# A helical minibinder against a bacterial acetyltransferase

A phenylalanine on a β-strand sits in the middle of this site on a bacterial acetyltransferase, with further strands to one side and the chain's C-terminal helix and tail to the other. The binder is a 63-residue miniprotein of three helices. All structures here are modelled, and every effect on binding is a computed judgement of the predicted interface, not a measurement.

Target sequence: MQKASQNLSHSTTQAAITTQASCIRDITHGENLHIITPVNLYECTFGDNVFIGPFVEIQSDVYIGDNCRIQSHSFICSLTRIGDHCFIGHGVMFINDTFATGAPAAHKSQWKGAHIGSNVSIGSNATILPVHICDNVVIGAGAVVTRDITKSGFYAGSPAKKLRPYTQAIRTSTPL

Starting binder: MSEEELFQLALEALRERAEDTGDSKGALELFAMAIEDNMEDVDDPEERAELQALYETVKGMAS

The two are predicted to dock like this:
């Protein structure tokens, strides 16, 4: 214990911590937006009947359509477009900077956003690169989607691949 | 991971959706649509028959 260090516990050793509360700032929304705080939502647009779970970040220039549910800990980066009736699981990560130049993007014009159709379900801990995903797709938990998905169906794995449905799966894990 | 195990991860995504929304019917309808779309690419008659039976089962569960 240092008495001189107790003077150093003054402002420099106890340097100010600048905090900014989690926020909802400059959003546009339809009817019945339901948010469980804390969140960080800014400059984004929601349709009707949207649910946002806690610890979600949704950045500027994101659009989320009607009847979507975004589960806790998910990150939806700028330029992302999501259609109607989508379910985004827990801890889903959207990416808009693929380091196409070999470095972090110097300008927002280098960002690309994912375009997600309607009635898409994305399992927990999936990673979504800035690709197009058509309507009526199910992405398995933990998948890494690296390419456009142009056909409805079930996808999983890293990289995500289209799967054939299995009748045995019904017997072991369903009913829903 | 086997294809069957990966398919279970997709079914778990649908289960999470159904539990969260309280809409098991909507989740099952999505499942049925995905099966129906897969049948369009299947040439083997036996495999197609299996998918058709699965489709009918899932549709029955959604009704």
């Amino acid at each position: 214990m240092q008495k001189a260090s107790q003077n150093l516990s003054h402002s420099t050793t106890q340097a100010a911590i600048t905090t900014q509360a989690s926020c909802i700032r400059d959003i546009t929304h339809g009817e019945n937006l339901h948010i469980i705080t804390p969140v960080n939502l800014y400059e984004c647009t929601f349709g009707d009947n949207v649910f946002i779970g806690p610890f979600v970040e949704i950045q500027s220039d994101v659009y989320i359509g009607d009847n979507c549910r975004i589960q806790s800990h998910s990150f939806i980066c700028s330029l992302t477009r999501i259609g109607d009736h989508c379910f985004i699981g827990h801890g889903v990560m959207f990416i808009n900077d693929t380091f196409a130049t070999g470095a972090p993007a110097a300008h927002k014009s280098q960002w690309k956003g994912a375009h997600i159709g309607s009635n898409v379900s994305i399992g927990s801990n999936a990673t979504i690169l800035p690709v197009h995903i058509c309507d009526n797709v199910v992405i398995g938990a933990g998948a890494v989607v690296t390419r456009d998905i142009t056909k409805s169906g079930f996808y999983a794995g890293s990289p995500a691949k289209k799967l054939r449905p299995y009748t045995q799966a019904i017997r072991t894990s369903t009913p829903l | 991971m086997s294809e069957e195990e990966l398919f279970q991860l997709a079914l778990e995504a649908l289960r999470e959706r159904a539990e969260d929304t309280g809409d098991s019917k909507g989740a099952l309808e999505l499942f049925a649509m995905a099966i129906e779309d897969n049948m369009e690419d299947v040439d083997d008659p036996e495999e197609r028959a299996e998918l058709q039976a699965l489709y009918e089962t899932v549709k029955g569960m959604a009704s």

That phenylalanine is F154, and the binder's F7, A10, F31 and A34 gather around it. Every residue named with a number above 63 belongs to the target; the rest are the binder's. Each variant is built on the current lead, initially the starting binder, and compared with it.

## The charged rim and the ends of helix 1

The first variant combines E3F, N38R, D41W and E47D. In the binder, E3 hydrogen-bonds to the target's Y166, N38 rests on P165, D41 forms salt bridges with K151 and K162, and E47 pairs with R164. It underperforms badly in silico, and no reliable binding mode emerges. Removing acids and adding an arginine beside a basic rim plausibly hurts, though no single change can be blamed.

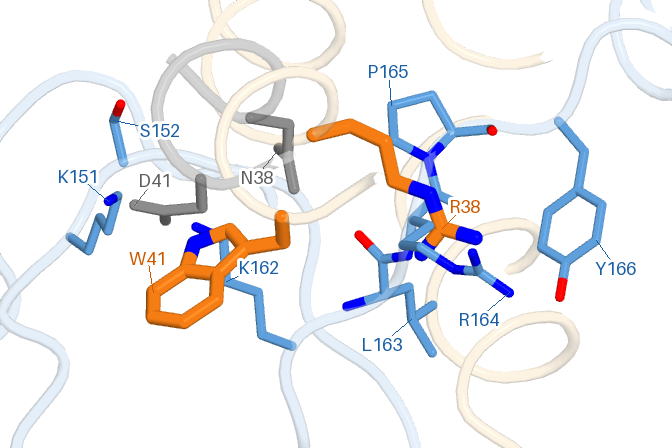
N38R and D41W laid onto the earlier pose near K151, K162, R164 and P165, with old side chains gray, new ones orange and target residues blue. These views use one predicted model apiece and draw its polar contacts as dashes; the discussion ignores those that don't recur across predictions.

N38Q alone lengthens the amide that rests on the target's P165. In silico it runs level with the current lead, which stays. Q38 keeps P165 and also reaches R164, a contact that apparently adds little.

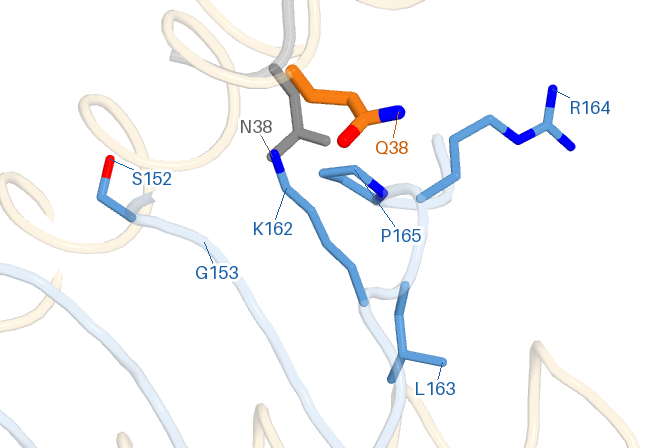
N38Q near the target's K162, R164 and P165.

E3D and D20Y alter opposite ends of helix 1. E3 contacts the target's Y166, while D20 lies against F87, pairs with R69 and hydrogen-bonds to Q71. The variant outperforms the current lead in silico, and both changes are carried forward. D3 finds a salt bridge with K161 and touches L163 and Y166. Y20 spreads over R69, Q71 and F87, hydrogen-bonding to H90 and, through its backbone, to R69. Either the new charge pair or the broader aromatic surface could be responsible.

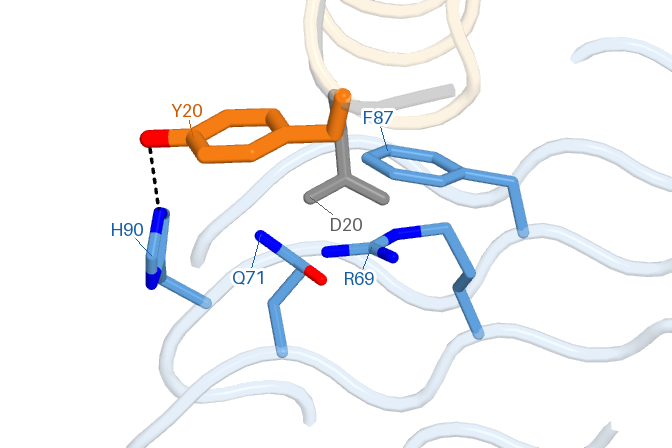
D20Y among the target's R69, Q71, F87 and H90.

## The strand face and the tail

A13L and L28Y both add bulk. A13 only grazes the target's F87, G123, V138 and I139, and L28 leans on L176. Together they underperform by a wide margin in silico. L13 presses on F87 and S121 through G123, and Y28 engages P175 and L176, but the binder's L6 and L9 lose contacts. The extra volume may lever helix 1 out of place.

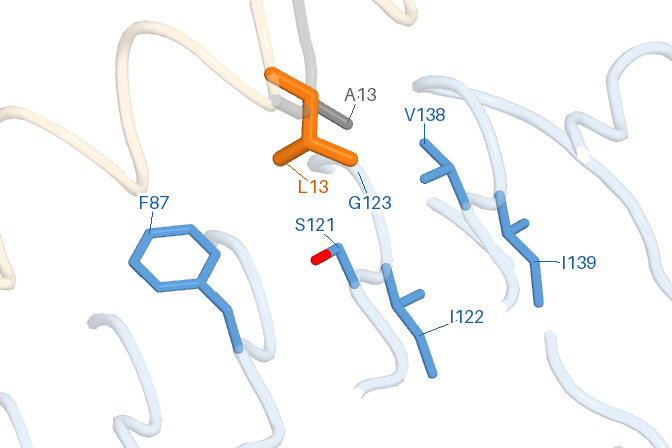
A13L against the target's F87, S121, I122 and G123.

Next come R15H, D37L, E47A and L51V. R15 contacts the target's P175 and L176, D37 hydrogen-bonds to S152, E47 pairs with R164, and L51 sits on P165. The computed result is a draw, so none is kept. H15 only brushes L176, while L37, A47 and V51 still touch S152, R164 and P165 respectively. The lost polar bonds seem dispensable, unless gains and losses cancel.

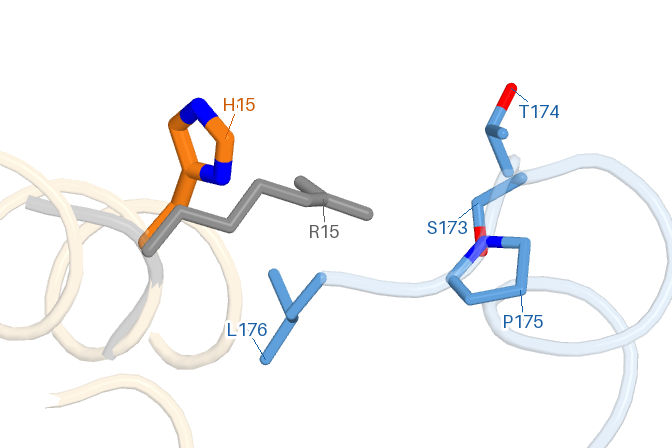
R15H beside the target's tail, S173 to L176.

A10H replaces the methyl group that sits against the target's F154. This single change underperforms heavily in silico, leaving no trustworthy pose. There is probably no room for a polar ring where helix 1 lies so close to the strands.

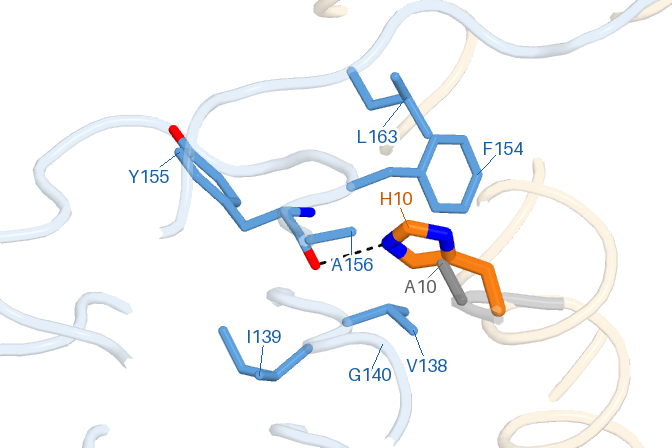
A10H near the target's V138, F154 and A156.

Another variant joins Q8N, R17E, L30N and E50K. Q8 skims the target's A169, L30 covers N136 and V138, and E50 pairs with R164. R17 lies on F87 and hydrogen-bonds to N119, S121 and the H85 backbone. In silico the set underperforms severely, and the binder finds no dependable placement. Two charge reversals and the loss of a nonpolar side chain are all suspects.

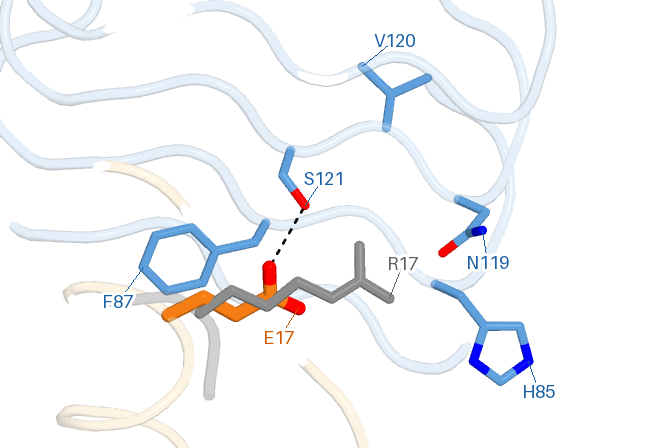
R17E near the target's H85, F87, N119 and S121.

L14M and R17S pair a change at that arginine with one at the leucine touching the target's V138, F154 and L176. The variant strongly underperforms in silico. M14 lets go of L176, and S17 keeps F87 and S121 but no longer bonds to H85 or N119. Serine is probably too short to span these partners, although the methionine may share the blame.

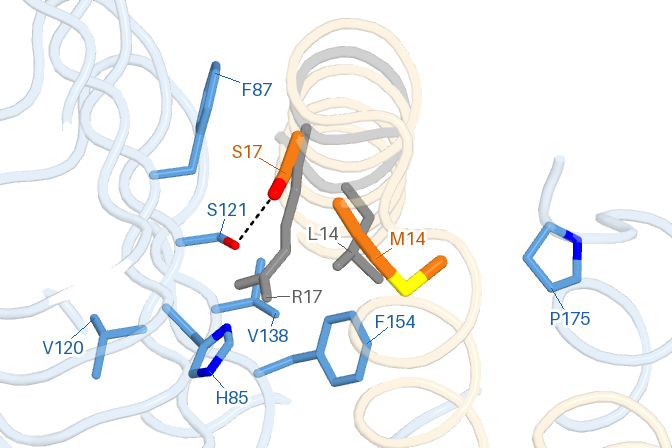
R17S and L14M near the target's F87, S121, V138 and F154.

## Helix 2 and its neighbours

L11V trims a leucine that grazes the target's A169, while L30N puts an amide in place of the leucine on N136 and V138. The pair underperforms markedly in silico. V11 makes only glancing contacts, N30 hardly reaches N119, and the binder's M33, I35 and N38 lose their hold on N136 or P165. Helix 2 appears to loosen along its length.

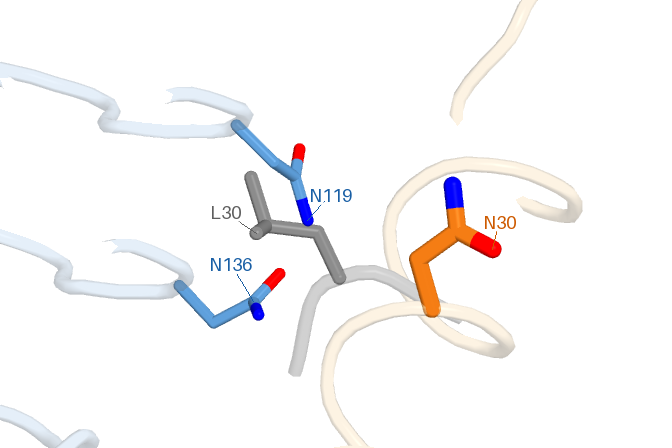
L30N near the target's N119 and N136, with the old binder laid onto the new pose.

L30H, on its own, swaps the same leucine on N136 and V138 for an imidazole. It underperforms the current lead by a long way in silico. H30 touches the target's N119 instead of either former partner, suggesting that a polar ring cannot replace leucine's nonpolar fit against V138.

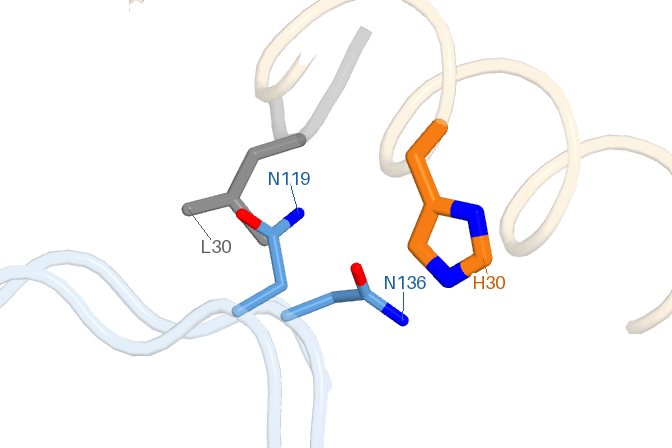
L30H near the target's N119 and N136, with the old binder laid onto the new pose.

A27L enlarges an alanine in faint contact with the target's L176. In silico, the variant underperforms sharply. L27 makes no consistent contact with the target, and the binder's Y20 loses its backbone bond to R69. The contacts hardly explain so large an effect; crowding between the binder's own helices is one possibility.

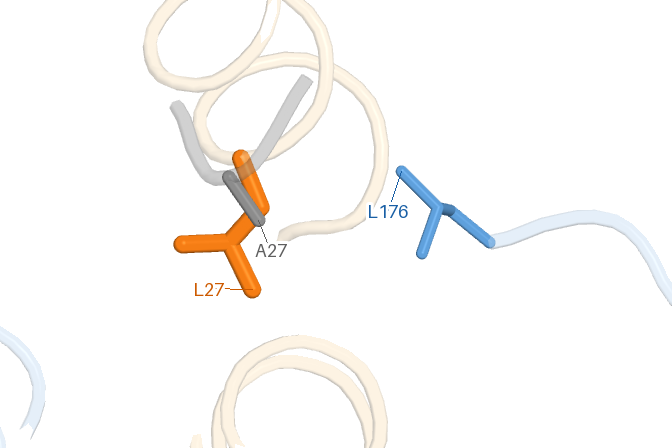
A27L beside the target's L176.

D37G removes the side chain that hydrogen-bonds to the target's S152. It outperforms in silico and becomes the current lead. The G37 backbone bonds to K162, while the binder's I35 gains F154 and N38 bonds to the L163 backbone. Glycine usually costs helix stability, but here it may let helix 2 settle closer, which the earlier leucine would not allow.

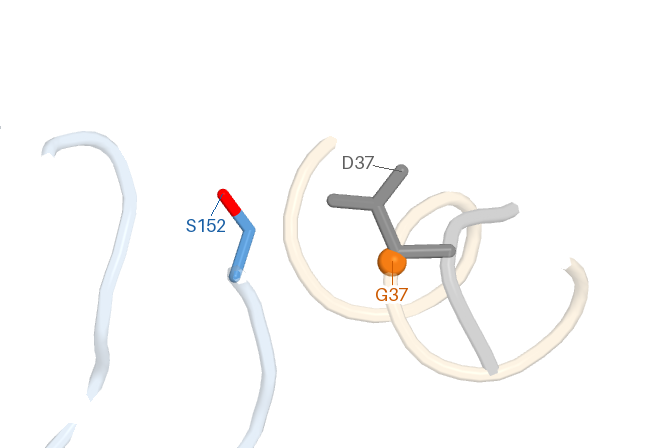
D37G beside the target's S152.

## The polar patch and the central ring

E4V changes a residue lying on the target's Y166, and R17M changes the arginine bonded to H85, N119 and S121. The combination underperforms greatly in silico. V4 still touches Y166 and M17 still lies on F87, but the arginine's hydrogen bonds are gone. Length alone seems insufficient at 17, though E4V prevents a clean attribution.

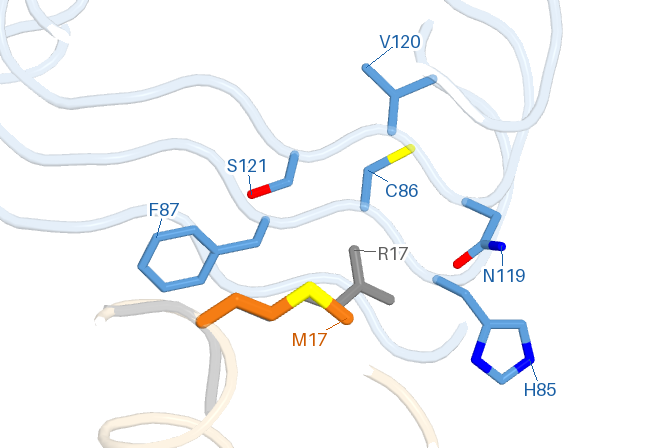
R17M near the target's H85, F87, N119 and S121.

L30N now appears by itself, in a lead whose leucine touches the target's N119, N136 and V138. Its in silico showing is a large underperformance. N30 hydrogen-bonds to S121 and the N119 backbone but abandons N136 and V138. As with histidine, polar contacts apparently cannot repay the lost packing, and this change could account for much of the damage in the earlier combinations containing it.

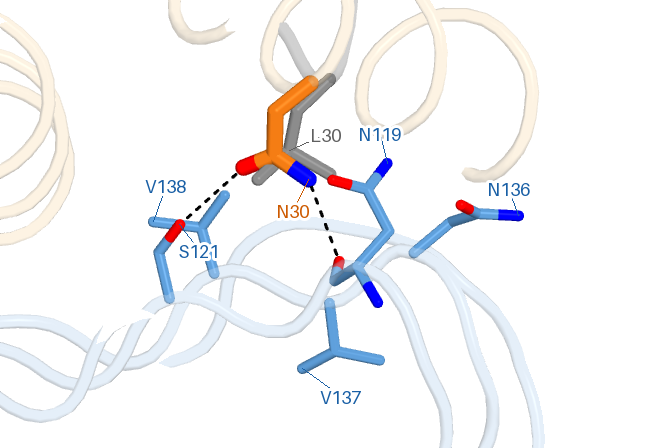
L30N among the target's N119, S121, N136 and V138.

A13V, F31L, M33I and N38S arrive together. A13 lightly touches the target around F87 and G123, F31 sits on F154, M33 on N136, and N38 contacts P165 and the L163 backbone. This variant outperforms the current lead in silico, and all four changes stay. V13 nestles against F87, S121, G123 and G140, while L31, I33 and S38 retain F154, N136 and P165. The binder's F7, L11 and I35 now reach I170, although L9 and E16 lose hydrogen bonds. Better nonpolar packing is a reasonable explanation, but the credit cannot be divided.

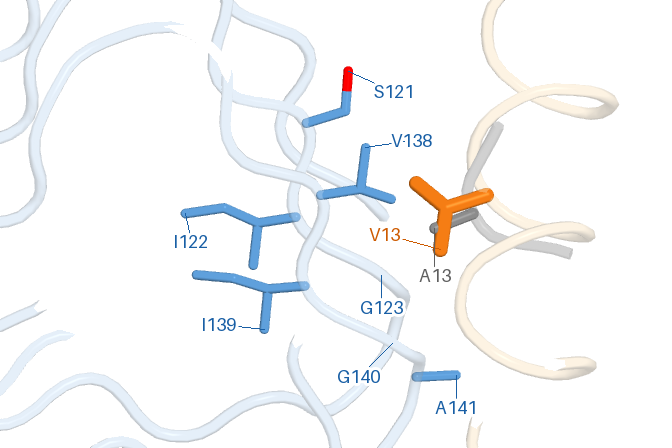
A13V against the target's S121, G123, V138 and G140.

## Around F87 and the C-terminal helix

Y20D restores the starting aspartate in place of the tyrosine on the target's R69, Q71 and F87. The two are about even in silico, and tyrosine stays. D20 recovers its salt bridge with R69 and hydrogen bond to Q71, so either chemistry seems to serve. The earlier gain may therefore owe more to E3D, though the background has since changed.

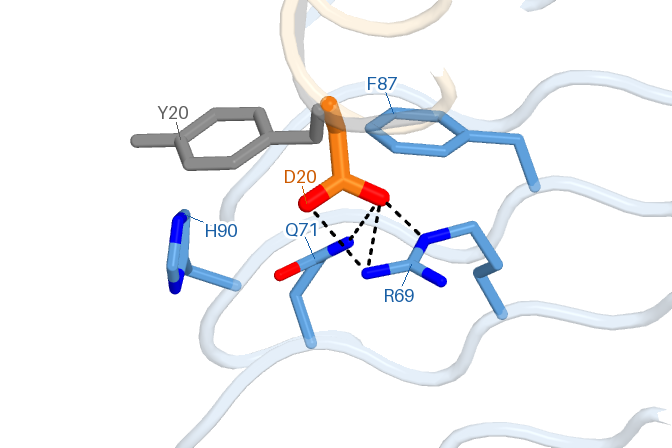
Y20D among the target's R69, Q71, F87 and H90.

L14F and R15E alter neighbours: L14 touches the target's V138 and L176, and R15 grazes L176. In silico they underperform by a large margin. F14 contacts V138 and F154 but not L176, E15 merely skims S173, and the binder's M61 loses P175. As with methionine at 14, a weaker grip on the tail may matter, but neither substitution was tested alone.

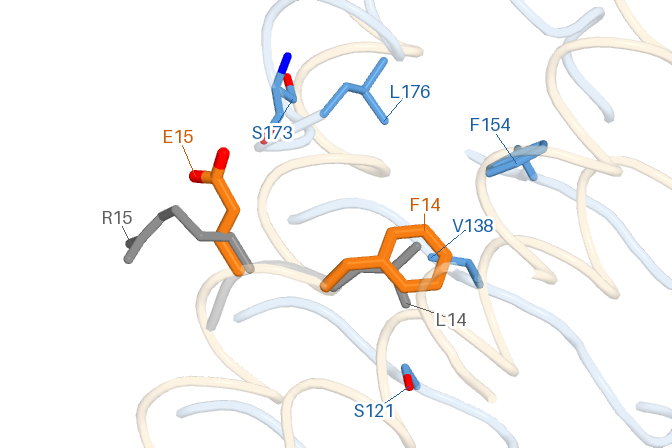
L14F and R15E near the target's V138, F154, S173 and L176.

F7Y adds a hydroxyl to the ring enclosed by the target's F154, L163, P165, Y166, A169 and I170, while L54T shortens the leucine on T167, I170 and R171. The variant underperforms in silico and is not kept. Y7 retains the same neighbours, whereas T54 holds only I170. Burying a hydroxyl and losing helix 3 packing could each contribute.

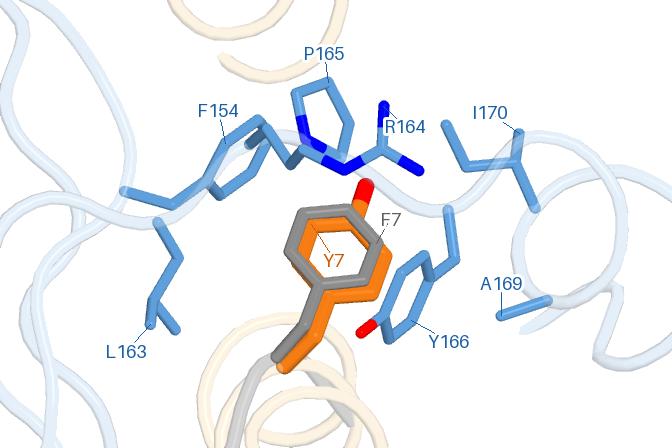
F7Y amid the target's F154, L163, P165, Y166, A169 and I170.

## The assembled interface

The best design carries E3D, A13V, D20Y, F31L, M33I, D37G and N38S. It far outperforms the starting binder in silico, with a confidently predicted interface.

Final binder: MSDEELFQLALEVLRERAEYTGDSKGALELLAIAIEGSMEDVDDPEERAELQALYETVKGMAS

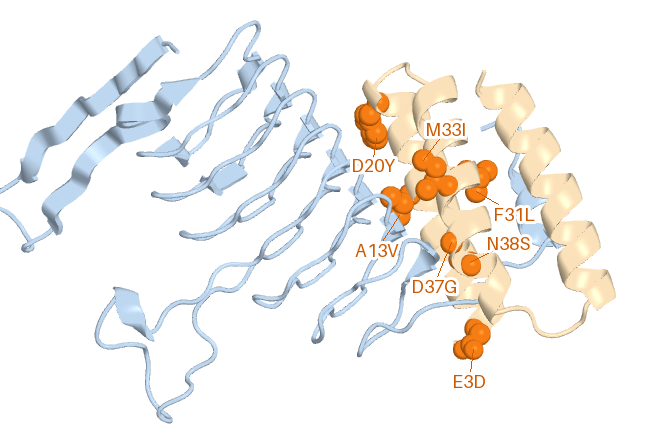
The whole final complex, with the target pale blue, the binder pale orange and side chains that differ from the start as orange spheres.

The predictions favor a closely fitted nonpolar centre: the binder's F7, A10, L31, A34 and I35 around the target's F154, with L14 and L30 on V138. The single changes argue for leucine at 30, alanine at 10 and 27, and glycine at 37. Evidence from combinations supports arginine at 17, bonding to the target's N119 and S121, and is consistent with valine rather than leucine at 13.

The target's basic rim appears to suit acids such as the binder's D3, D41 and E47, though not every salt bridge looks essential. Position 20 accepts tyrosine or aspartate, and 38 tolerates several small or medium neutral polar residues. The things to avoid, by these predictions, are added bulk at 10 or 27, polar side chains at 30, and trading central packing for extra hydrogen bonds.